# A nanobody against GrpE

The starting design is a nanobody (VHH) that sits with its CDR2 and CDR3 loops against GrpE, an HSP-70 cofactor from Alphaproteobacteria. All structures and outcomes described here are computed predictions, and none has been measured.

Target sequence: MIFVAGTMTMNPEIIDDFKAEVAAMVDKVRAEDGCLHYSLLVEDADKGLVNVLEKWRDDDALLVHFGQPWIMAFFEKFFPHMQDTTVKVFDISGERPLPGSE

Starting design: EVQLVESGGGLVQPGRSLTLSCAASGFDVSSYLMTWYRQAPGKQRELVAFIIRRVIEYADSVKGRFTISRDNAKNSIYLQMNSLRPEDTALYYCAAYDYPKAYSKGPEEYWGQGTQVTVSS

Here is the predicted structure of the unmutated complex.
């Protein structure tokens, strides 16, 4: 199980279009085999700051996701407006409840 | 300096087989998402198959008839096309996409010029 997590900063002028495109595709992404969670969430529209949190079963599920032409088109549309990006894959060794939530 | 060169297209009869090749230079095919697309006259370009690492996917219309493969030593990908049909007639393109850079340095996408496949009696 893996997380894809971090932040993207983009030109604030495009942020409303970005939100609309994400909203239009998110259900389709979440229906993909091996997608366990998917969120590209605007934290601060004036700064163009977006939080990325995705959960995938494994690398293979993530790679199939990247192979979708409509995902490649999404990145092609929005990347010219990105100013900074820190998104990484994190290997997850396990899950446990919040302390005291038994 | 990145180049993709397709070859192996031609005129064949229905039911026959054909192998397309895509030779890459300037990058390792093992590190990229490698894709075959096709475009028939009057139609939009459509995905045929892709290979990335050990993951292989096919369009439903070709599944069971076409096989994508990769030869790292020759830095090439192939499309074995069996049981060809007139509807497989199209210009076939090889493409490479640097998916790890999509989030960090931007998508880099490279295309070949295409090779024509014509299936006709």
């Amino acid at each position: 199980m893996i997380f894809v997590a971090g932040t993207m900063t983009m030109n604030p002028e495009i942020i409303d279009d970005f939100k609309a495109e994400v909203a239009a595709m998110v259900d389709k992404v979440r229906a993909e085999d091996g997608c366990l969670h998917y969120s590209l969430l605007v934290e601060d529209a004036d700064k163009g700051l977006v939080n990325v949190l995705e959960k995938w079963r494994d690398d293979d599920a993530l790679l199939v996701h990247f192979g979708q032409p409509w995902i490649m088109a999404f990145f092609e549309k929005f990347f010219p407006h990105m100013q900074d990006t820190t998104v990484k894959v994190f290997d997850i060794s396990g899950e446990r409840p919040l302390p005291g939530s038994e | 300096e990145v180049q993709l060169v397709e070859s192996g297209g031609g005129l064949v009869q229905p039911g026959r087989s054909l192998t397309l090749s895509c030779a890459a230079s300037g990058f390792d095919v093992s590190s990229y998402l490698m894709t075959w697309y096709r475009q028939a006259p009057g139609k939009q370009r459509e995905l045929v198959a892709f290979i990335i690492r050990r993951v292989i996917e096919y369009a439903d219309s070709v599944k069971g008839r076409f096989t994508i493969s990769r030869d790292n030593a020759k830095n090439s990908i192939y499309l074995q096309m069996n049981s060809l049909r007139p509807e497989d007639t199209a210009l076939y393109y090889c493409a490479a996409y640097d998916y790890p850079k999509a989030y960090s340095k931007g998508p880099e996408e490279y295309w070949g010029q295409g090779t024509q496949v014509t299936v006709s009696s």

Numbering is sequential along each chain and follows no antibody scheme. CDR2 lies along a target helix: R53 and R54 form salt bridges with target D59 and D60, while F50, I52, V55 and E57 together cover target D60, L63, V64 and G67. In CDR3, Y97, Y99 and A102 meet a hydrophobic patch of target L63, F66, M72 and F75. Binder Y103 reaches toward the target's strands, hydrogen bonding to E54 and, through the backbone, to T85. Binder P107 rests on target E76 and F79, and binder E109 lies near E76.

Each trial modifies the template, meaning the best design so far. Changes always refer to binder residues and carry forward only where stated.

## The helical face and the loops across it

In trial 1, L33F in CDR1, F50K in CDR2 and G106T in CDR3 are together computed to be unfavorable. The template's F50 covers target V64 and G67, while L33 and G106 only graze the surface. A lysine may suit that nonpolar spot poorly, but the variant cannot be placed reliably, so its contacts offer no explanation.

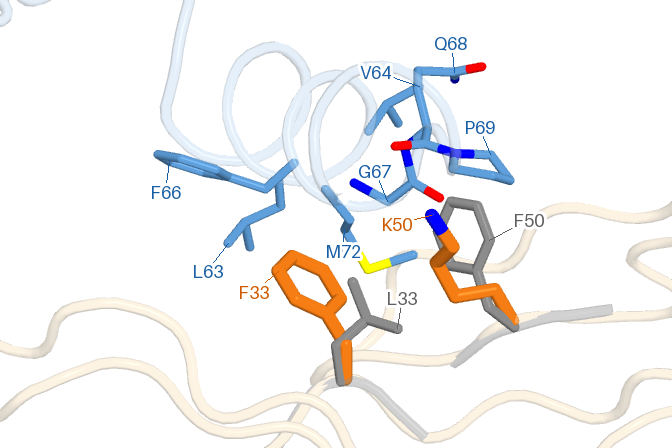
L33F and F50K, laid onto the template's pose near target V64, F66 and G67, with old side chains gray, new ones orange and target residues blue. Only one of the repeated predictions is pictured each time, with dashes for its possible hydrogen bonds; only those that persist from model to model count as bonds in the text.

Trial 2 combines F50V, R53F and Y103F, and is computed to be unfavorable. The changes shrink the side chain over target V64, remove the charge paired with target D59 and delete the hydroxyl facing target E54. Any of these could matter, and the new pose is too uncertain to separate them.

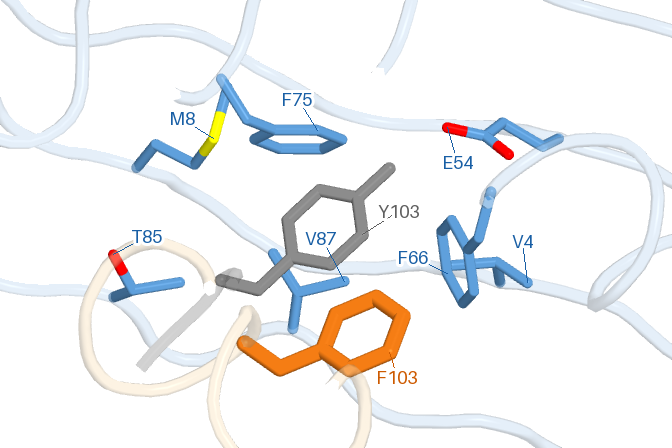
Y103F among target M8, E54, F66, F75 and V87.

For trial 3, Y97E, Y103F and G106Y, the computed outcome is strongly unfavorable. An acid replaces the ring that lay on target M72, position 103 again loses its hydroxyl, and a bulky residue replaces the glycine beside target F79. No dependable pose emerges to show which is most costly.

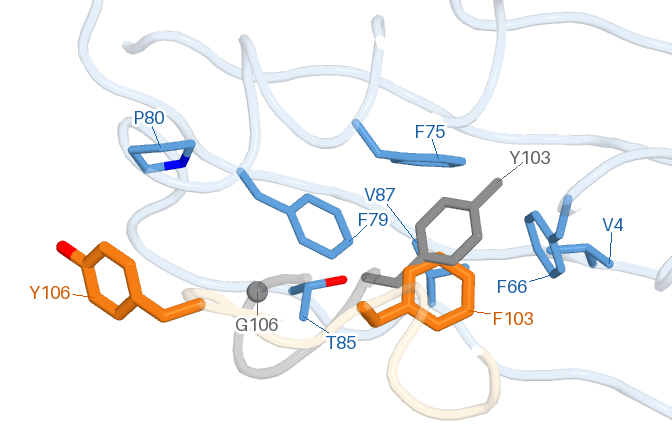
Y103F and G106Y with target F66, F75, F79 and P80.

## CDR3 beside target E76 to Q83

Trial 4 introduces I52V, K105P and I109 in place of E109 (E109I), a set computed to be strongly favorable. Binder V52 keeps the contact with target L63. Where K105 only brushed target F79, P105 settles against the target loop at M82 and Q83. I109 lies on target M72 and E76, replacing an acid that sat near another acid. Binder L33 also gains packing on target F66 and G67, and binder Y97 on target F75.

Relief of charge repulsion and a stiffer loop are both plausible causes, though this trial isolates neither. All three changes enter the template.

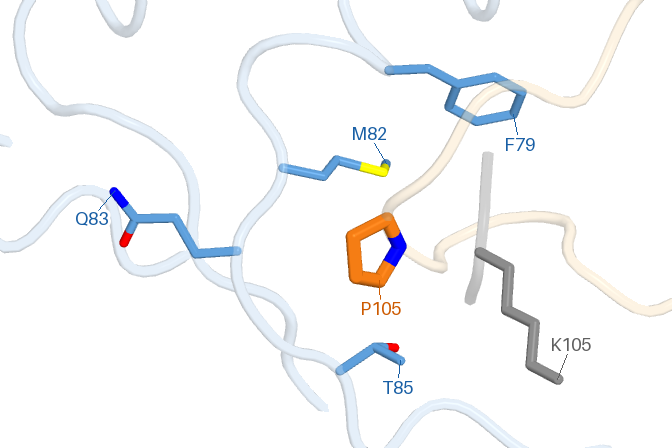
K105P beside target F79, M82, Q83 and T85.

Trial 5, G106I alone, is computed to be unfavorable. Glycine lightly touched target F79, and isoleucine finds no lasting contact. The loop may need glycine's small size or backbone freedom here.

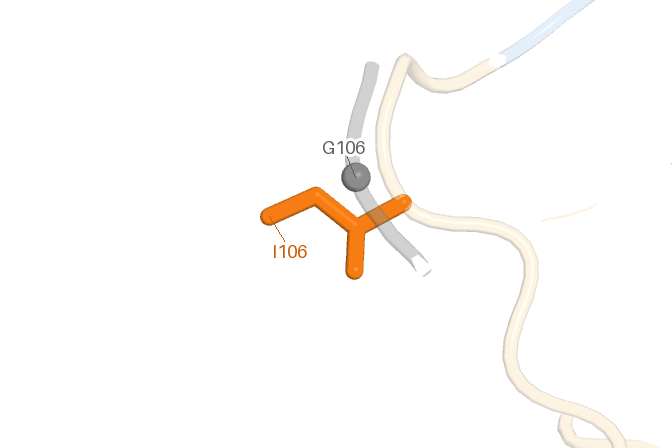
G106I, with no target residue close enough to be drawn.

## The hydrophobic patch and the neighboring target loop

L33D, Y103W and I109V make up trial 6, which is computed to be strongly unfavorable. In the template, L33 lies on target F66 and G67, I109 on target M72 and E76, and Y103 among target V4, M8, F66, F75 and V87. Burying an acid or crowding the tyrosine's pocket could be costly, but there is no trustworthy pose to confirm either.

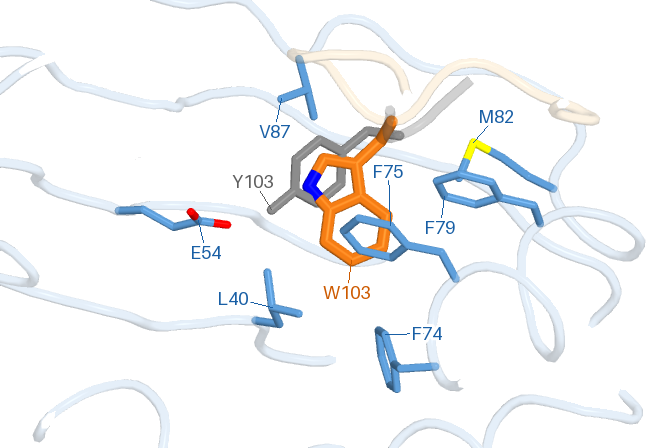
Y103W with target L40, E54, F75, F79 and V87.

Trial 7 brings L33M, Y97V and G106F, with a strongly unfavorable computed result. M33 keeps leucine's contacts and adds target L63. However, V97 gives up the packing on target F75 and only skims M72, and F106 has no stable partner. Binder Y103, though unchanged, loses target M8 and its backbone hydrogen bond to T85, suggesting that the disturbance spreads through CDR3.

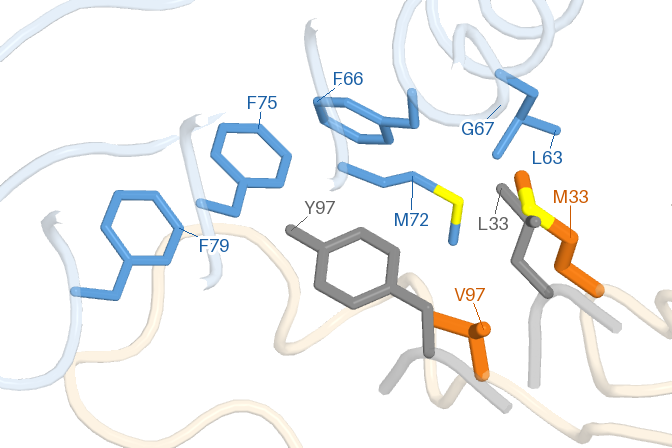
L33M and Y97V near target L63, F66, M72 and F75.

Trial 8 is the single reversion P105K, computed to be unfavorable. Lysine holds no steady contact where proline met target M82 and Q83. Binder A102 also leaves target F66, although binder P107 gains target F75. This supports a share for proline in the gain of trial 4.

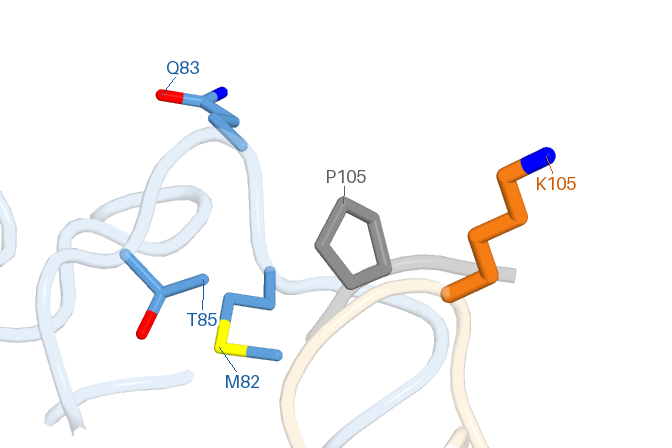
P105K beside target M82, Q83 and T85.

## The helices from target D60 to F79

In trial 9, F50W, V55T and I109F are computed to be strongly unfavorable. T55 adds a hydrogen bond to target D60 and F109 adds packing on target F75. Meanwhile W50 keeps target V64 but loses G67, and binder R54 loses its salt bridge to D60. New contacts evidently do not guarantee a better design, and no single change can be blamed.

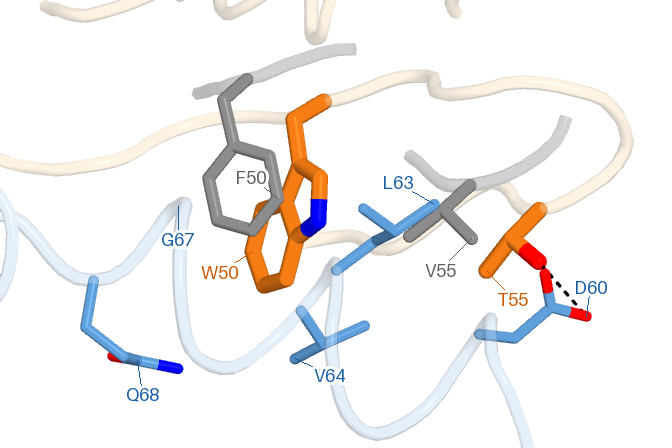
F50W and V55T along target D60, L63, V64 and G67.

Trial 10 joins L33Q, A102M and I109K, and the combination is computed to be strongly unfavorable. M102 reaches target F75 as well as F66, and K109 forms a salt bridge with target E76 while giving up M72. Q33 retains only glancing contacts, and binder Y97 comes off target F75. The new charge pair may not repay the hydrophobic packing lost.

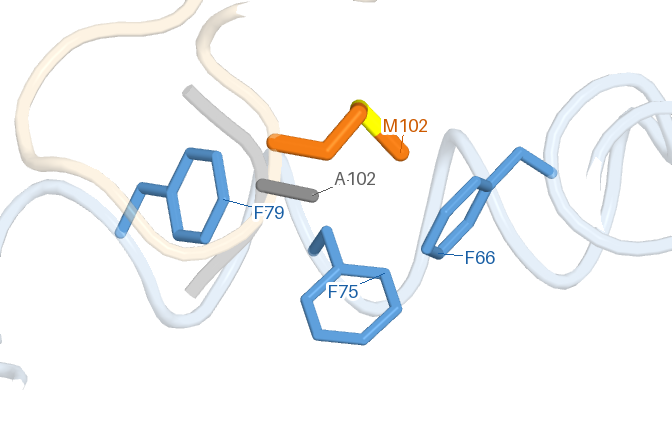
A102M against target F66, F75 and F79.

## The pocket at target E54

Y103F on its own, trial 11, is computed to be unfavorable. The ring still meets target M8, F66 and V87, trades V4 for F79, and keeps the backbone bond to T85. The hydrogen bond to target E54 disappears with the hydroxyl. That acid probably needs a polar partner in such hydrophobic surroundings.

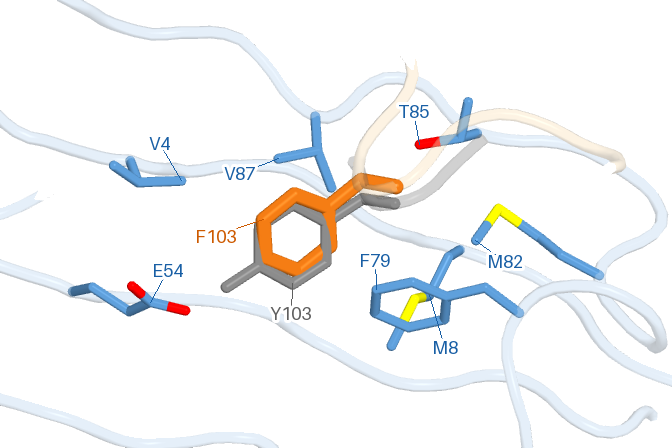
Y103F with target V4, M8, E54, F79 and V87.

## CDR2 at target D60 to G67

Trial 12 applies F50T, V52I and R54G, which are computed to be strongly unfavorable. Isoleucine merely restores the starting residue, but the other changes remove the ring over target V64 and G67 and the salt bridge to target D60. The variant has no reliable placement, so the cause stays open.

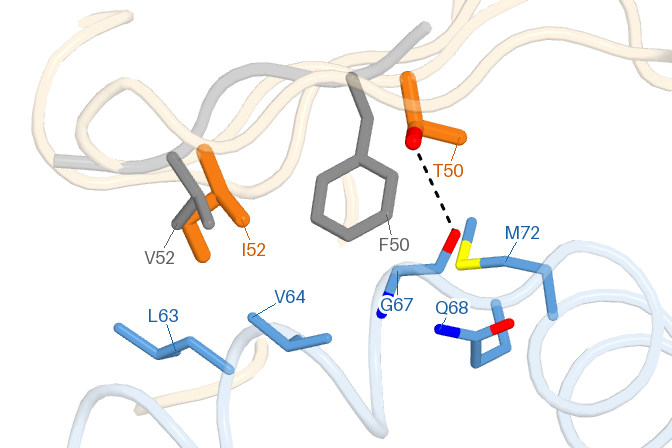
F50T and V52I near target L63, V64 and G67.

Trial 13, R54K, is computed to be about neutral, and the template keeps arginine. Lysine preserves the charge but makes no persistent contact with target D60. This particular salt bridge therefore seems to contribute little.

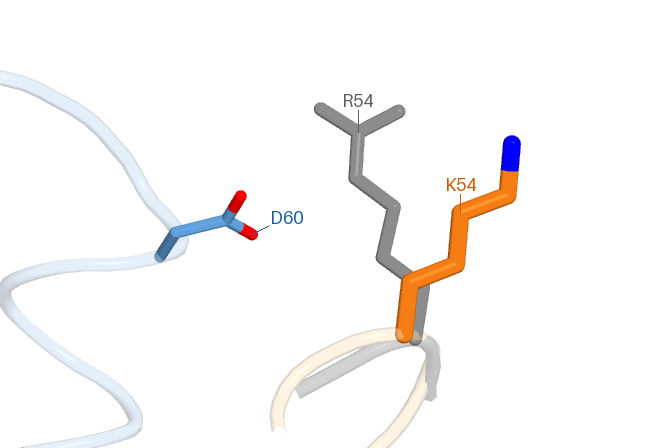
R54K beside target D60.

## CDR3 around target F79

The computed effect of P105L in trial 14 is strongly unfavorable. Leucine leaves target M82 and Q83 and only grazes F79. Binder S104 gains a backbone hydrogen bond to target T85 and binder P107 gains target F75, but binder Y97, A102 and I109 lose target F75, F66 and M72, respectively. Since neither lysine nor leucine can stand in for it, proline probably helps by shaping the loop.

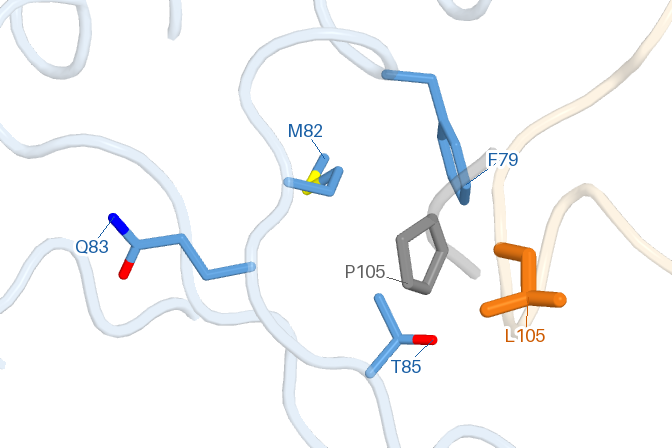
P105L with target F79, M82, Q83 and T85.

Trial 15 makes the change P107G, computed to be favorable. In the template, this proline no longer has a steady target contact, and glycine just brushes target F79. Binder Y103 now reaches the target's strand residues L40 and V52 while leaving F66, and binder P105 loses target M82. Added flexibility may let the tyrosine seat closer to the strands. G107 joins the template.

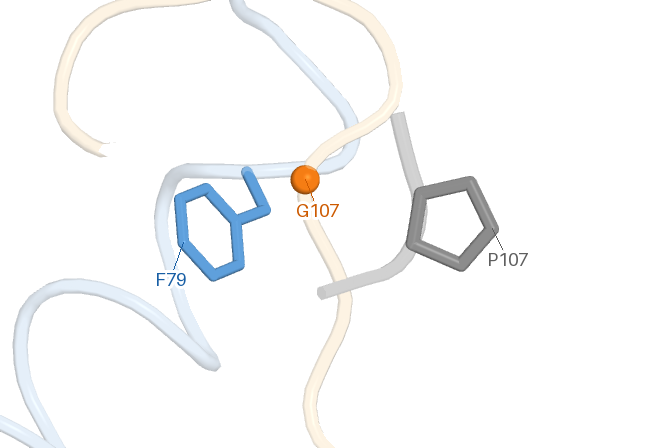
P107G near target F79, with the old binder laid onto the new pose.

## Around target L63 and F66

In trial 16, binder V52Y is computed to be strongly unfavorable. Tyrosine touches target L63 as valine did, but binder L33 loses target F66 and G67, and binder R53 loses its salt bridge to target D59. Binder Y103 picks up target V4 and F66, apparently without compensating. The larger ring likely pushes its neighbors off the helix.

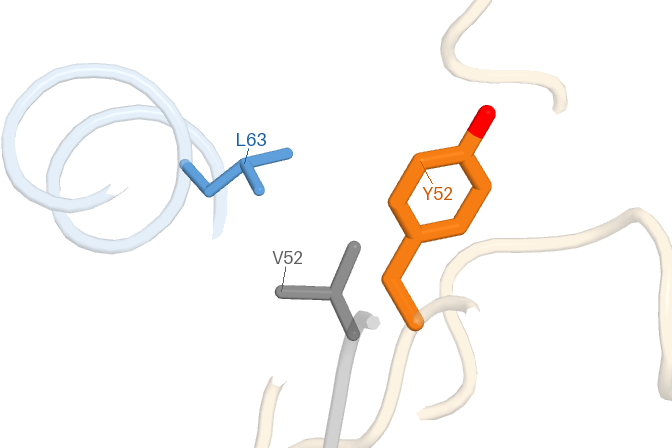
Binder V52Y against target L63.

R54E, Y99D and S104N, in trial 17, are computed to be strongly unfavorable. One new acid replaces the partner of target D60, and another replaces the ring on target L63 and F66, while S104 had only light contacts. Repulsion and lost packing are reasonable guesses, but the pose is too uncertain to check them.

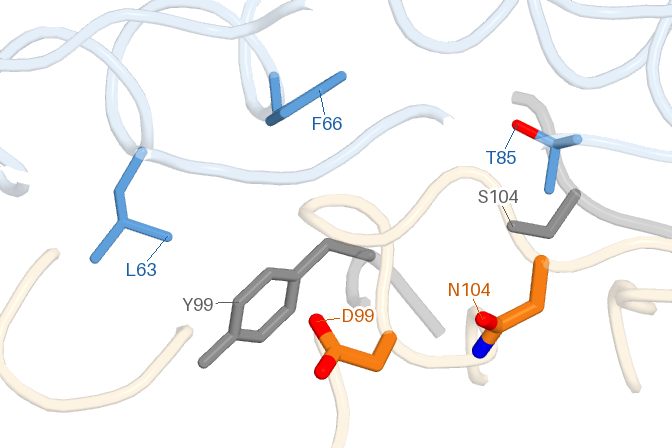
S104N and Y99D with target L63, F66 and T85.

Trial 18 combines L33K, Y99F and Y103I, with a computed outcome that is strongly unfavorable. Lysine brings charge to the position covering target F66 and G67, F99 keeps a ring, and I103 cannot supply tyrosine's hydrogen bond to target E54. With no credible pose, their shares remain unknown.

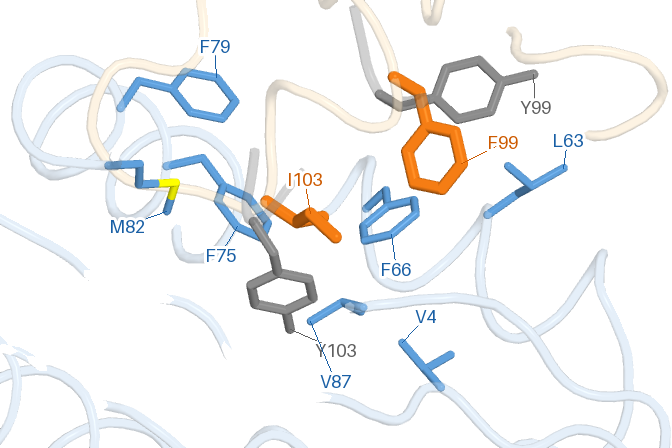
Y103I and Y99F, laid onto the template's pose near target L63, F66, F75 and V87.

## The rim beside target F79

Trial 19, E108K, is computed to be roughly neutral and is not carried forward. Both side chains only skim target F79, which suggests that charge matters little at this edge of CDR3.

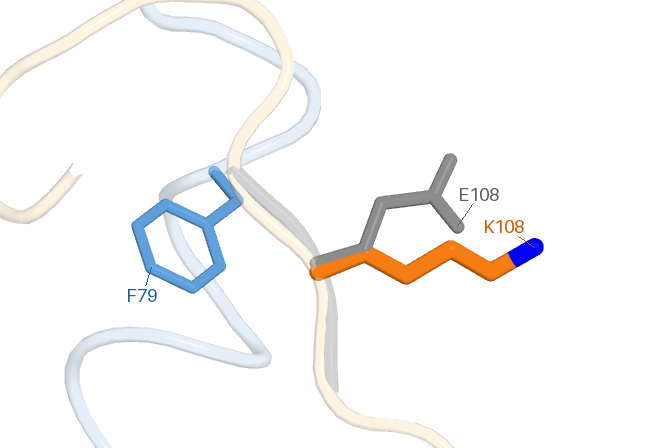
E108K beside target F79.

## The whole interface

The best design is the template from trial 15, carrying I52V, K105P, P107G and E109I. Relative to the start it is computed to be strongly favorable, and its interface is predicted with confidence.

Final design: EVQLVESGGGLVQPGRSLTLSCAASGFDVSSYLMTWYRQAPGKQRELVAFIVRRVIEYADSVKGRFTISRDNAKNSIYLQMNSLRPEDTALYYCAAYDYPKAYSPGGEIYWGQGTQVTVSS

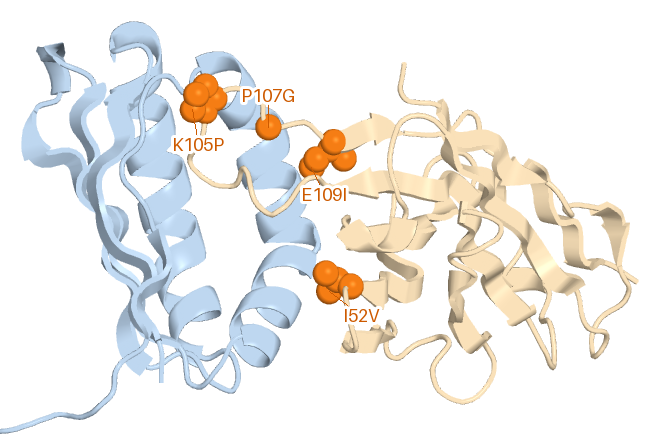
The final complex, with the target pale blue, the binder pale orange and side chains that differ from the start as orange spheres.

The predictions favor a binder that covers the target's hydrophobic helical face and reaches its strands with a tyrosine. Binder Y103 supplies both a ring for the pocket at target M8, L40, V52, F75 and V87 and a hydroxyl for E54. Binder L33, F50, Y97, Y99 and A102 form the nonpolar cover from target L63 to F79, although these positions are only ever changed alongside others. In the framework, Y37 and L47 rest on target P69, and W111 hydrogen bonds to target E76.

In CDR3, the favored pattern is proline at 105, glycines at 106 and 107, and isoleucine at 109 over target M72 and E76, the last never tested alone. In CDR2, it is a compact aliphatic residue at 52 and basic residues facing target D59 and D60, with lysine tolerated at 54. The predictions argue against bulk at 52 or 106, replacing P105, removing the Y103 hydroxyl and, on the weaker evidence of combined changes, putting charged or polar side chains into the nonpolar cover.